# Designing a minibinder for a Spirochaetaceae nucleotidyltransferase domain-containing protein

Target sequence: MNWTAEDTREVAQRRLKKEAVRAAALEQRRSAAHEHAAKLAQEIGAADTTVRRIWGFGSVFDRRLRFREGSDIDLAVEGGSIVAWKMSQQSDWKIDWVELEEQDDSMLRSVQSAGVVLYER

Starting binder: MPPAELRARKERELYREIKRLMARIRARFGDRFYGNPAGPSPESRARRALFQRLFDALYERAYERIFGA

Here is the predicted structure of the unmutated complex.
């Protein structure tokens, strides 16, 4: 295959356009995940009176972390029962449901320092 | 032990048991239990229906073991 200078520019431009489309789609996905998680956290807190607080953490909520197409939604809960957990598992999104009372200090500090409160009783 | 505290303890045991059993199922089926992150779909509805059926079956069995005679 013989490459011309024009062929090289065309390939590079197509690659840049594809990368921009992927990045835009990925940011739209992050935004949708964020909105879903915030709404879900409010619904869970309303349905399960034992929930004291729900945090969003991880790449959906912390811009320092890389969000990927396969990224789950990370939610951490203070309190909660099987009701809250079941609701989180019925989501169309992959929810990583973390019970803060069961975590070590490293996880607690990470969530408390970089997390976003989505529900508070 | 007060009856309310005993029931609360059994409820926590039930919760842990259901999570453990469902975690094993999710490990085998992967993302089939979660929808496409981009939103709902016919596949997502089917997965939720499967989740509900599995949850109900496991819940009844675990409940009998923990709260049964």
């Amino acid at each position: 295959m013989n490459w011309t200078a024009e062929d090289t520019r065309e390939v590079a431009q197509r690659r840049l356009k594809k990368e921009a489309v992927r990045a835009a789609a990925l940011e739209q996905r992050r935004s949708a995940a964020h909105e879903h998680a915030a709404k879900l956290a409010q619904e869970i807190g309303a349905a399960d009176t034992t929930v004291r607080r729900i945090w969003g953490f991880g790449s959906v909520f912390d811009r320092r972390l890389r969000f990927r197409e396969g990224s789950d939604i990370d939610l951490a809960v203070e309190g909660g029962s099987i009701v809250a957990w079941k609701m989180s598992q019925q989501s169309d999104w992959k929810i990583d449901w973390v019970e803060l009372e069961e975590q070590d200090d490293s996880m607690l500090r990470s969530v408390q320092s970089a997390g976003v409160v989505l529900y508070e009783r | 032990m007060p009856p309310a505290e005993l029931r609360a303890r059994k409820e926590r045991e039930l919760y842990r048991e259901i999570k453990r059993l469902m975690a094993r199922i999710r490990a085998r089926f992967g993302d089939r239990f979660y929808g496409n992150p981009a939103g709902p779909s016919p596949e997502s509805r089917a997965r939720r229906a499967l989740f509900q059926r599995l949850f109900d079956a496991l819940y009844e069995r675990a409940y009998e073991r923990i709260f049964g005679a």

All structures and binding effects here are computed, not measured, and may be mistaken.

## R26L, F51M and Q52V

What happens when three helical positions take hydrophobic replacements? The mutant is a poorer predicted binder. Binder Arg26 and Gln52 hydrogen-bond to target Gln89 and Gln90, respectively, which leucine and valine side chains cannot do. Met51 only grazes target Gln89, whereas Phe51 rests against both glutamines. Any of these losses could contribute.

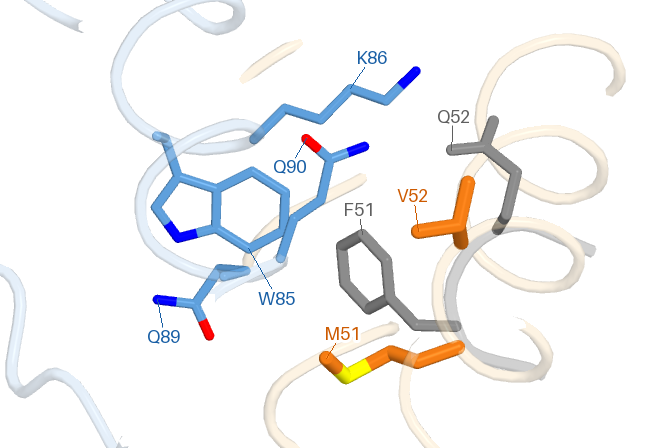
F51M and Q52V near target Gln89 and Gln90, with old side chains gray, new ones orange and target residues blue. These views use one predicted model apiece and draw its polar contacts as dashes; a bond that most other predictions lack is treated as absent in the text.

## G35D and R48H

How do a loop aspartate and a histidine in helix 2 fare? They are expected to reduce affinity. Binder His48 hydrogen-bonds to target Gln90, Ser91 and Asp92, but lacks arginine's salt bridge to Asp92. Asp35 loses glycine's backbone hydrogen bond to that same acid, and may also repel it.

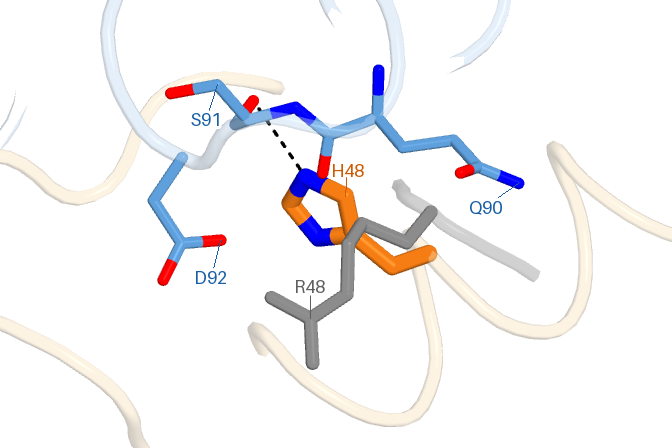
R48H beside target Gln90, Ser91 and Asp92.

## K19Q and F55Y

What about one replacement in each helix? The pair is predicted to impair binding. Binder Gln19 trades lysine's salt bridge with target Glu99 for a hydrogen bond, although binder Arg16 now pairs with Glu99. Tyr55 keeps phenylalanine's contacts, but its hydroxyl may suit target Ile82 and Trp85 poorly.

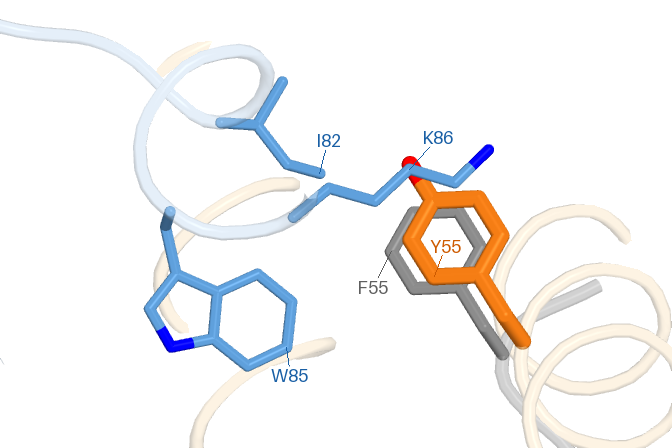
F55Y with target Ile82, Trp85 and Lys86.

## A38S

Does one hydroxyl in the loop matter? This mutant is expected to enhance affinity and becomes the baseline. Binder Ala38 hardly reaches target Arg29. Ser38 hydrogen-bonds to Arg29 through its backbone, lies against target Trp93 and Lys94, and hydrogen-bonds to the Lys94 backbone. A small polar group apparently helps seat the loop.

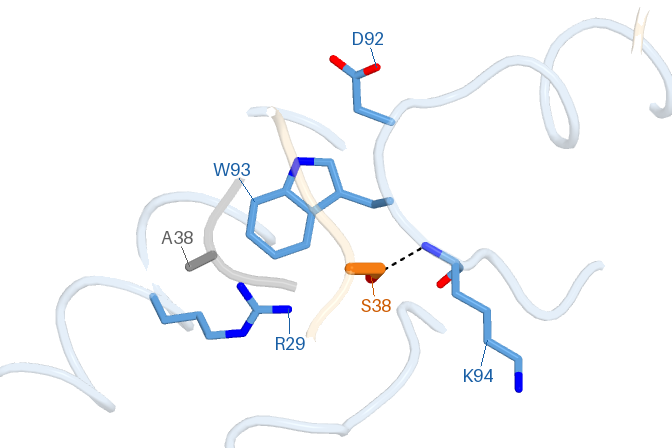
A38S near target Arg29, Asp92, Trp93 and Lys94, with the old binder laid onto the new pose.

## R16N and R47Q

What if two helical arginines become amides? Predicted binding is greatly diminished. Binder position 16 has no stable contact before or after. Arg47, however, hydrogen-bonds to the backbone of target Gln89 and Ser91, and the shorter, neutral glutamine does not. That loss is a plausible cause, and several loop contacts disappear too.

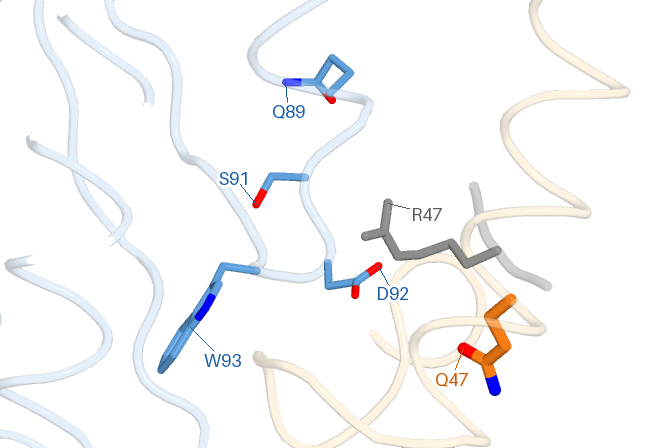
R47Q near target Gln89, Ser91, Asp92 and Trp93.

## E13A, K19R and Q52N

Where do an alanine and two conservative helical replacements lead? The mutant is superior by the score, and all three carry forward. Binder Arg19 keeps lysine's contacts with target Trp85 and Glu99 and adds a hydrogen bond to the Trp97 backbone, as its branched guanidinium allows. Asn52 preserves the bond to target Gln90, while position 13 stays off the interface. Arg19 may explain the gain, but is not tested alone.

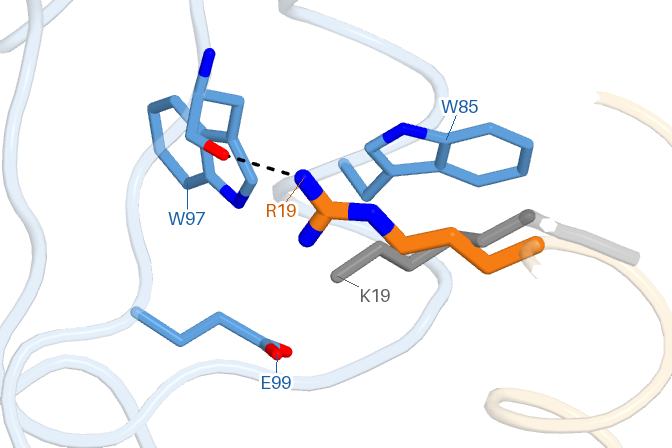
K19R with target Trp85, Trp97 and Glu99.

## Y15L, F29E and F51W

What follows from replacing three helical aromatics? Predicted binding is severely impaired, and the model cannot place the mutant reliably. In the baseline, binder Tyr15 covers target Ser81, Ile82 and Trp85 and hydrogen-bonds to Glu99, a bond leucine cannot supply. Tryptophan might crowd the site of binder Phe51, between target Trp85 and Gln90. Binder Phe29 has no lasting target contact.

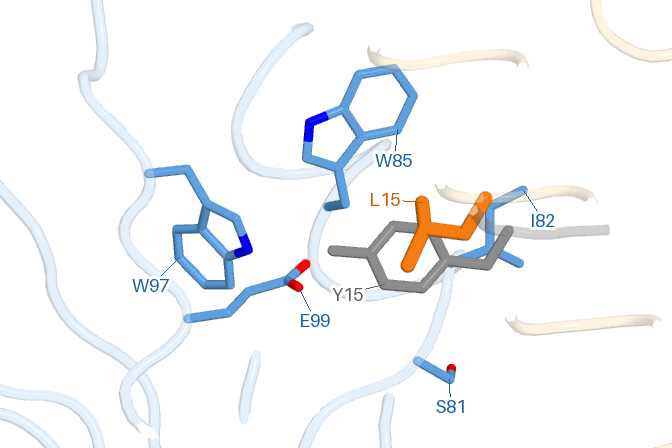
Y15L near target Ser81, Ile82, Trp85 and Glu99.

## R19N, G35L and F55Y

How does a change in each helix plus one in the loop turn out? This is a far poorer predicted binder, with no trustworthy docking. Asparagine lacks the charge and reach that binder Arg19 uses at target Glu99 and Trp97. Leucine may restrict the loop where Gly35 bonds to target Lys94, and Tyr55 again adds a hydroxyl near hydrophobic surface. These explanations remain guesses.

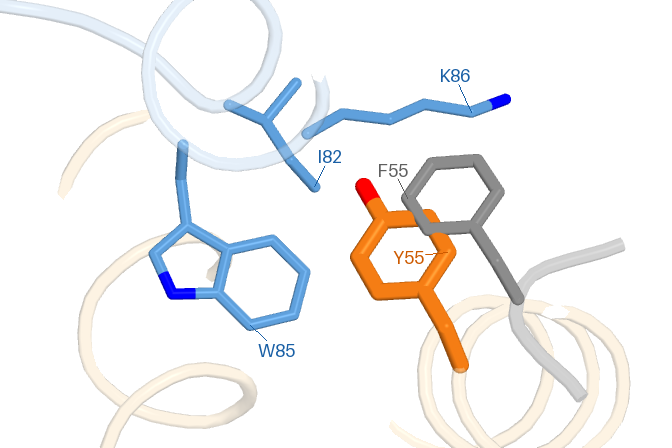
F55Y beside target Ile82, Trp85 and Lys86.

## Y34S and A62V

What comes of a smaller loop residue and a larger one in helix 2? Together they are predicted to boost binding, giving a new baseline. Binder Ser34 gives up tyrosine's backbone hydrogen bond to target Lys94, and Ser38 loses its bonds to target Arg29 and Lys94. In exchange, binder Asn36 pairs backbone to backbone with target Asp92 and Lys94, and Asp31 forms a salt bridge with Lys94. The loop may fit better this way, though Val62, itself without steady target contact, could also contribute.

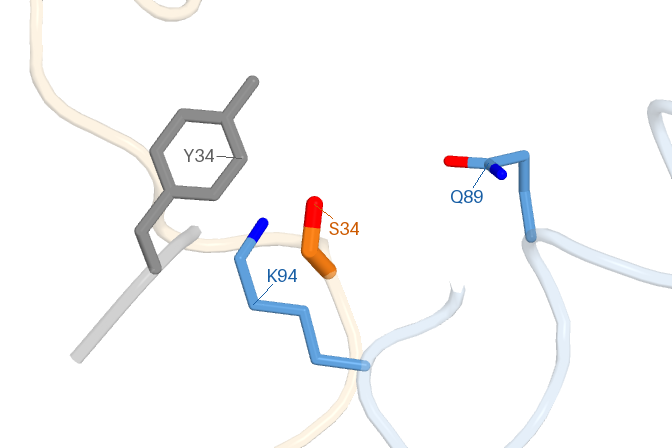
Y34S near target Gln89 and Lys94, with the old binder laid onto the new pose.

## I18M and N36H

What do methionine in helix 1 and histidine in the loop bring? Predicted affinity is essentially unchanged, so the baseline stays. Binder Met18 retains contact with target Trp85 and adds Ile82. His36 keeps both backbone bonds to target Asp92 and Lys94, suggesting that the main chain does the work here.

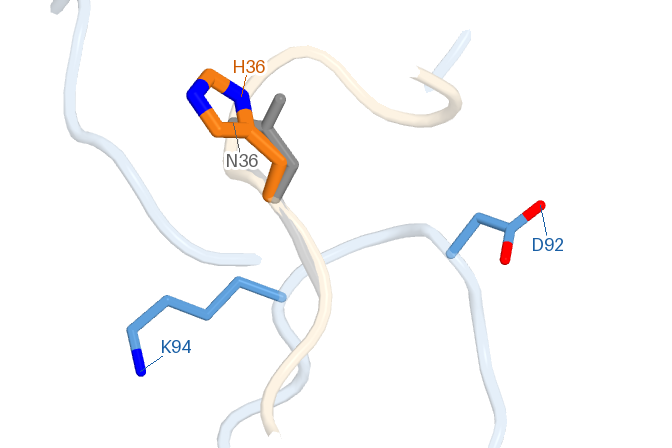
N36H with target Asp92 and Lys94.

## I18H

And histidine alone at position 18 of helix 1? It is expected to reduce affinity sharply, and no dependable complex emerges. Binder Ile18 normally leans on target Trp85. A rigid, polar ring probably suits this hydrophobic spot badly, whereas flexible, nonpolar methionine appears tolerated.

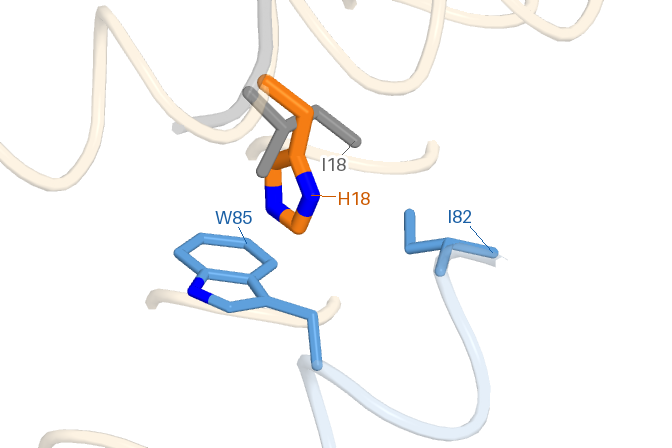
I18H near target Ile82 and Trp85.

## R12L, M22E and P40V

How do two replacements in helix 1 combine with a loop valine? The mutant is far inferior by the score. Binder Leu12 forfeits arginine's salt bridges to target Glu99 and Glu102. Glu22 still meets target Trp85, but brings charge where methionine offered a nonpolar surface. Val40 loses proline's contacts with target Asp92 and Trp93. All three could be costly.

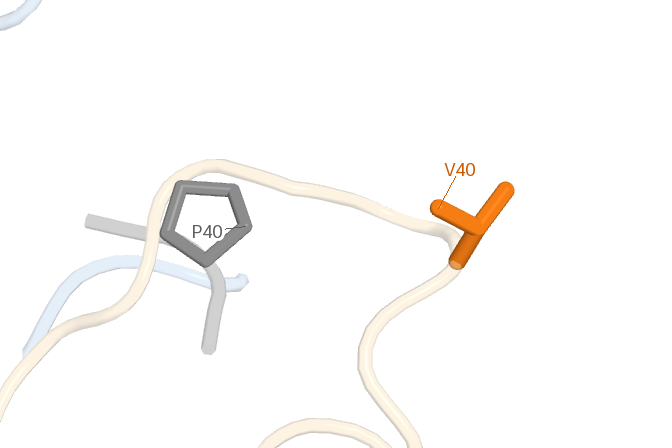
P40V, with the old binder laid onto the new pose and no target residue close enough to draw.

## Y15L, R19K and F55Y

What happens when these three helical replacements meet? They are predicted to diminish binding greatly. Binder Leu15 still touches target Ile82 and Trp85, but loses Ser81 and the hydrogen bond to Glu99. Lys19 keeps its salt bridge yet drops the bond to the target's Trp97 backbone. Tyr55 retains its neighbors. The polar links from helix 1 thus seem important.

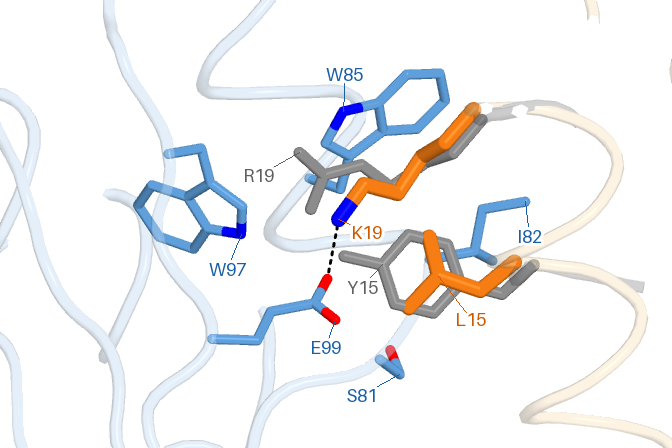
Y15L and R19K near target Ile82, Trp85, Trp97 and Glu99.

## Y15E, I18V and G35I

What about glutamate and valine in helix 1, with isoleucine in the loop? Expected affinity falls steeply, and the binder shifts position. Its Glu15 and Val18 touch only target Ile82, both abandoning Trp85, and Glu15 may repel target Glu99. Ile35 merely brushes target Asp92, while the binder's Asp31 salt bridge and one Asn36 backbone bond vanish.

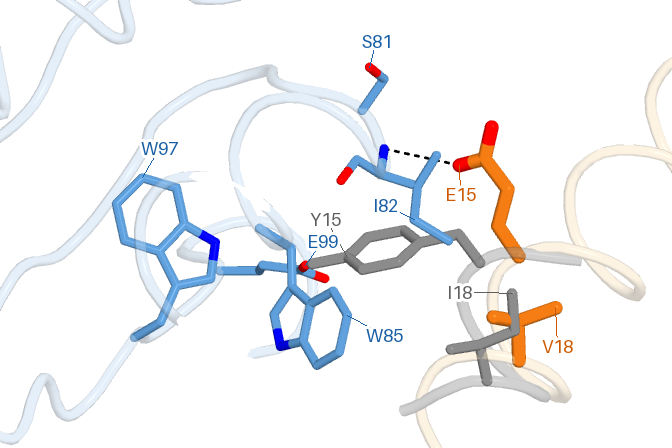
Y15E and I18V near target Ile82, Trp85 and Glu99.

## R12K, I18F and F51Y

How do three helical replacements within the same broad chemical classes perform? The result is a much poorer predicted binder whose placement is uncertain. Lysine may not span target Glu99 and Glu102 as binder Arg12 does. Phe18 and Tyr51 both add bulk near target Trp85, so crowding is possible, but no single cause can be identified.

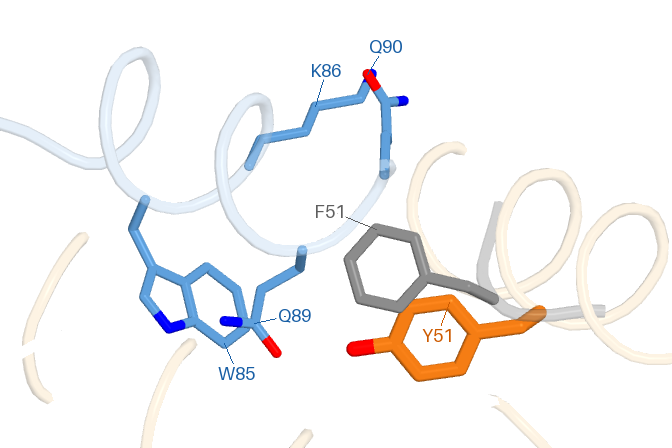
F51Y with target Trp85, Lys86, Gln89 and Gln90.

## P40Q, N52Y and F55L

What results from changing the loop proline and two residues of helix 2? The mutant is predicted to impair binding heavily, leaving no credible arrangement to inspect. It removes the binder's proline ring from target Asp92 and Trp93, its small amide from Gln90, and its aromatic ring from Ile82, Trp85 and Lys86. Each loss might matter.

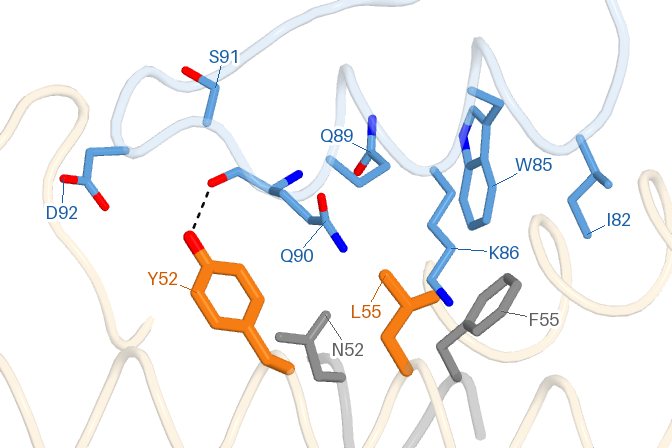
F55L and N52Y near target Ile82, Trp85, Lys86 and Gln90.

## What the predictions favor

The best design carries E13A, K19R, Y34S, A38S, Q52N and A62V. It is a far better predicted binder than the start, with a confidently modelled interface.

Final binder: MPPAELRARKERALYREIRRLMARIRARFGDRFSGNPSGPSPESRARRALFNRLFDALYERVYERIFGA

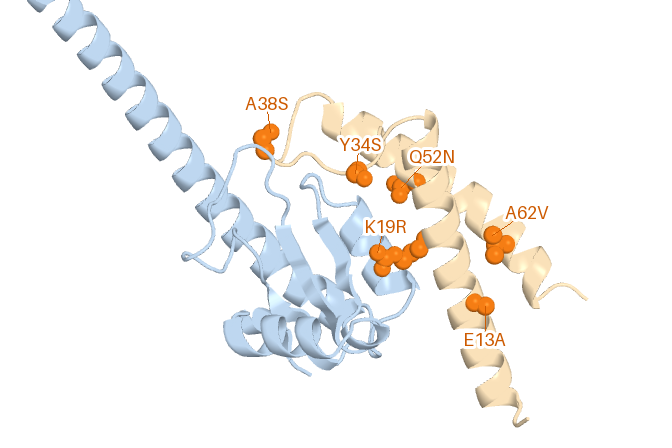
The whole final complex, with the target pale blue, the binder pale orange and side chains that differ from the start as orange spheres.

The predictions favor covering target Ile82 and Trp85 with hydrophobic side chains, here binder Tyr15, Ile18, Met22, Phe51, Phe55 and Tyr59. Target Glu99 and Glu102 suit arginines at binder positions 12 and 19, with Tyr15 adding a hydrogen bond to Glu99. Around target Gln89, Gln90 and Asp92, the favored partners are binder Arg47, Arg48 and a small amide at 52. The binder's loop meets target Asp92 to Lys94 through the backbone of residue 36, a salt bridge from Asp31 and the ring of Pro40, with serines favored at 34 and 38.

The clearest thing to avoid is histidine at binder position 18. Evidence from combined replacements also argues against removing Tyr15 or the interface arginines, enlarging Gly35, placing acids beside target Trp85, or altering the binder's phenylalanines at 51 and 55.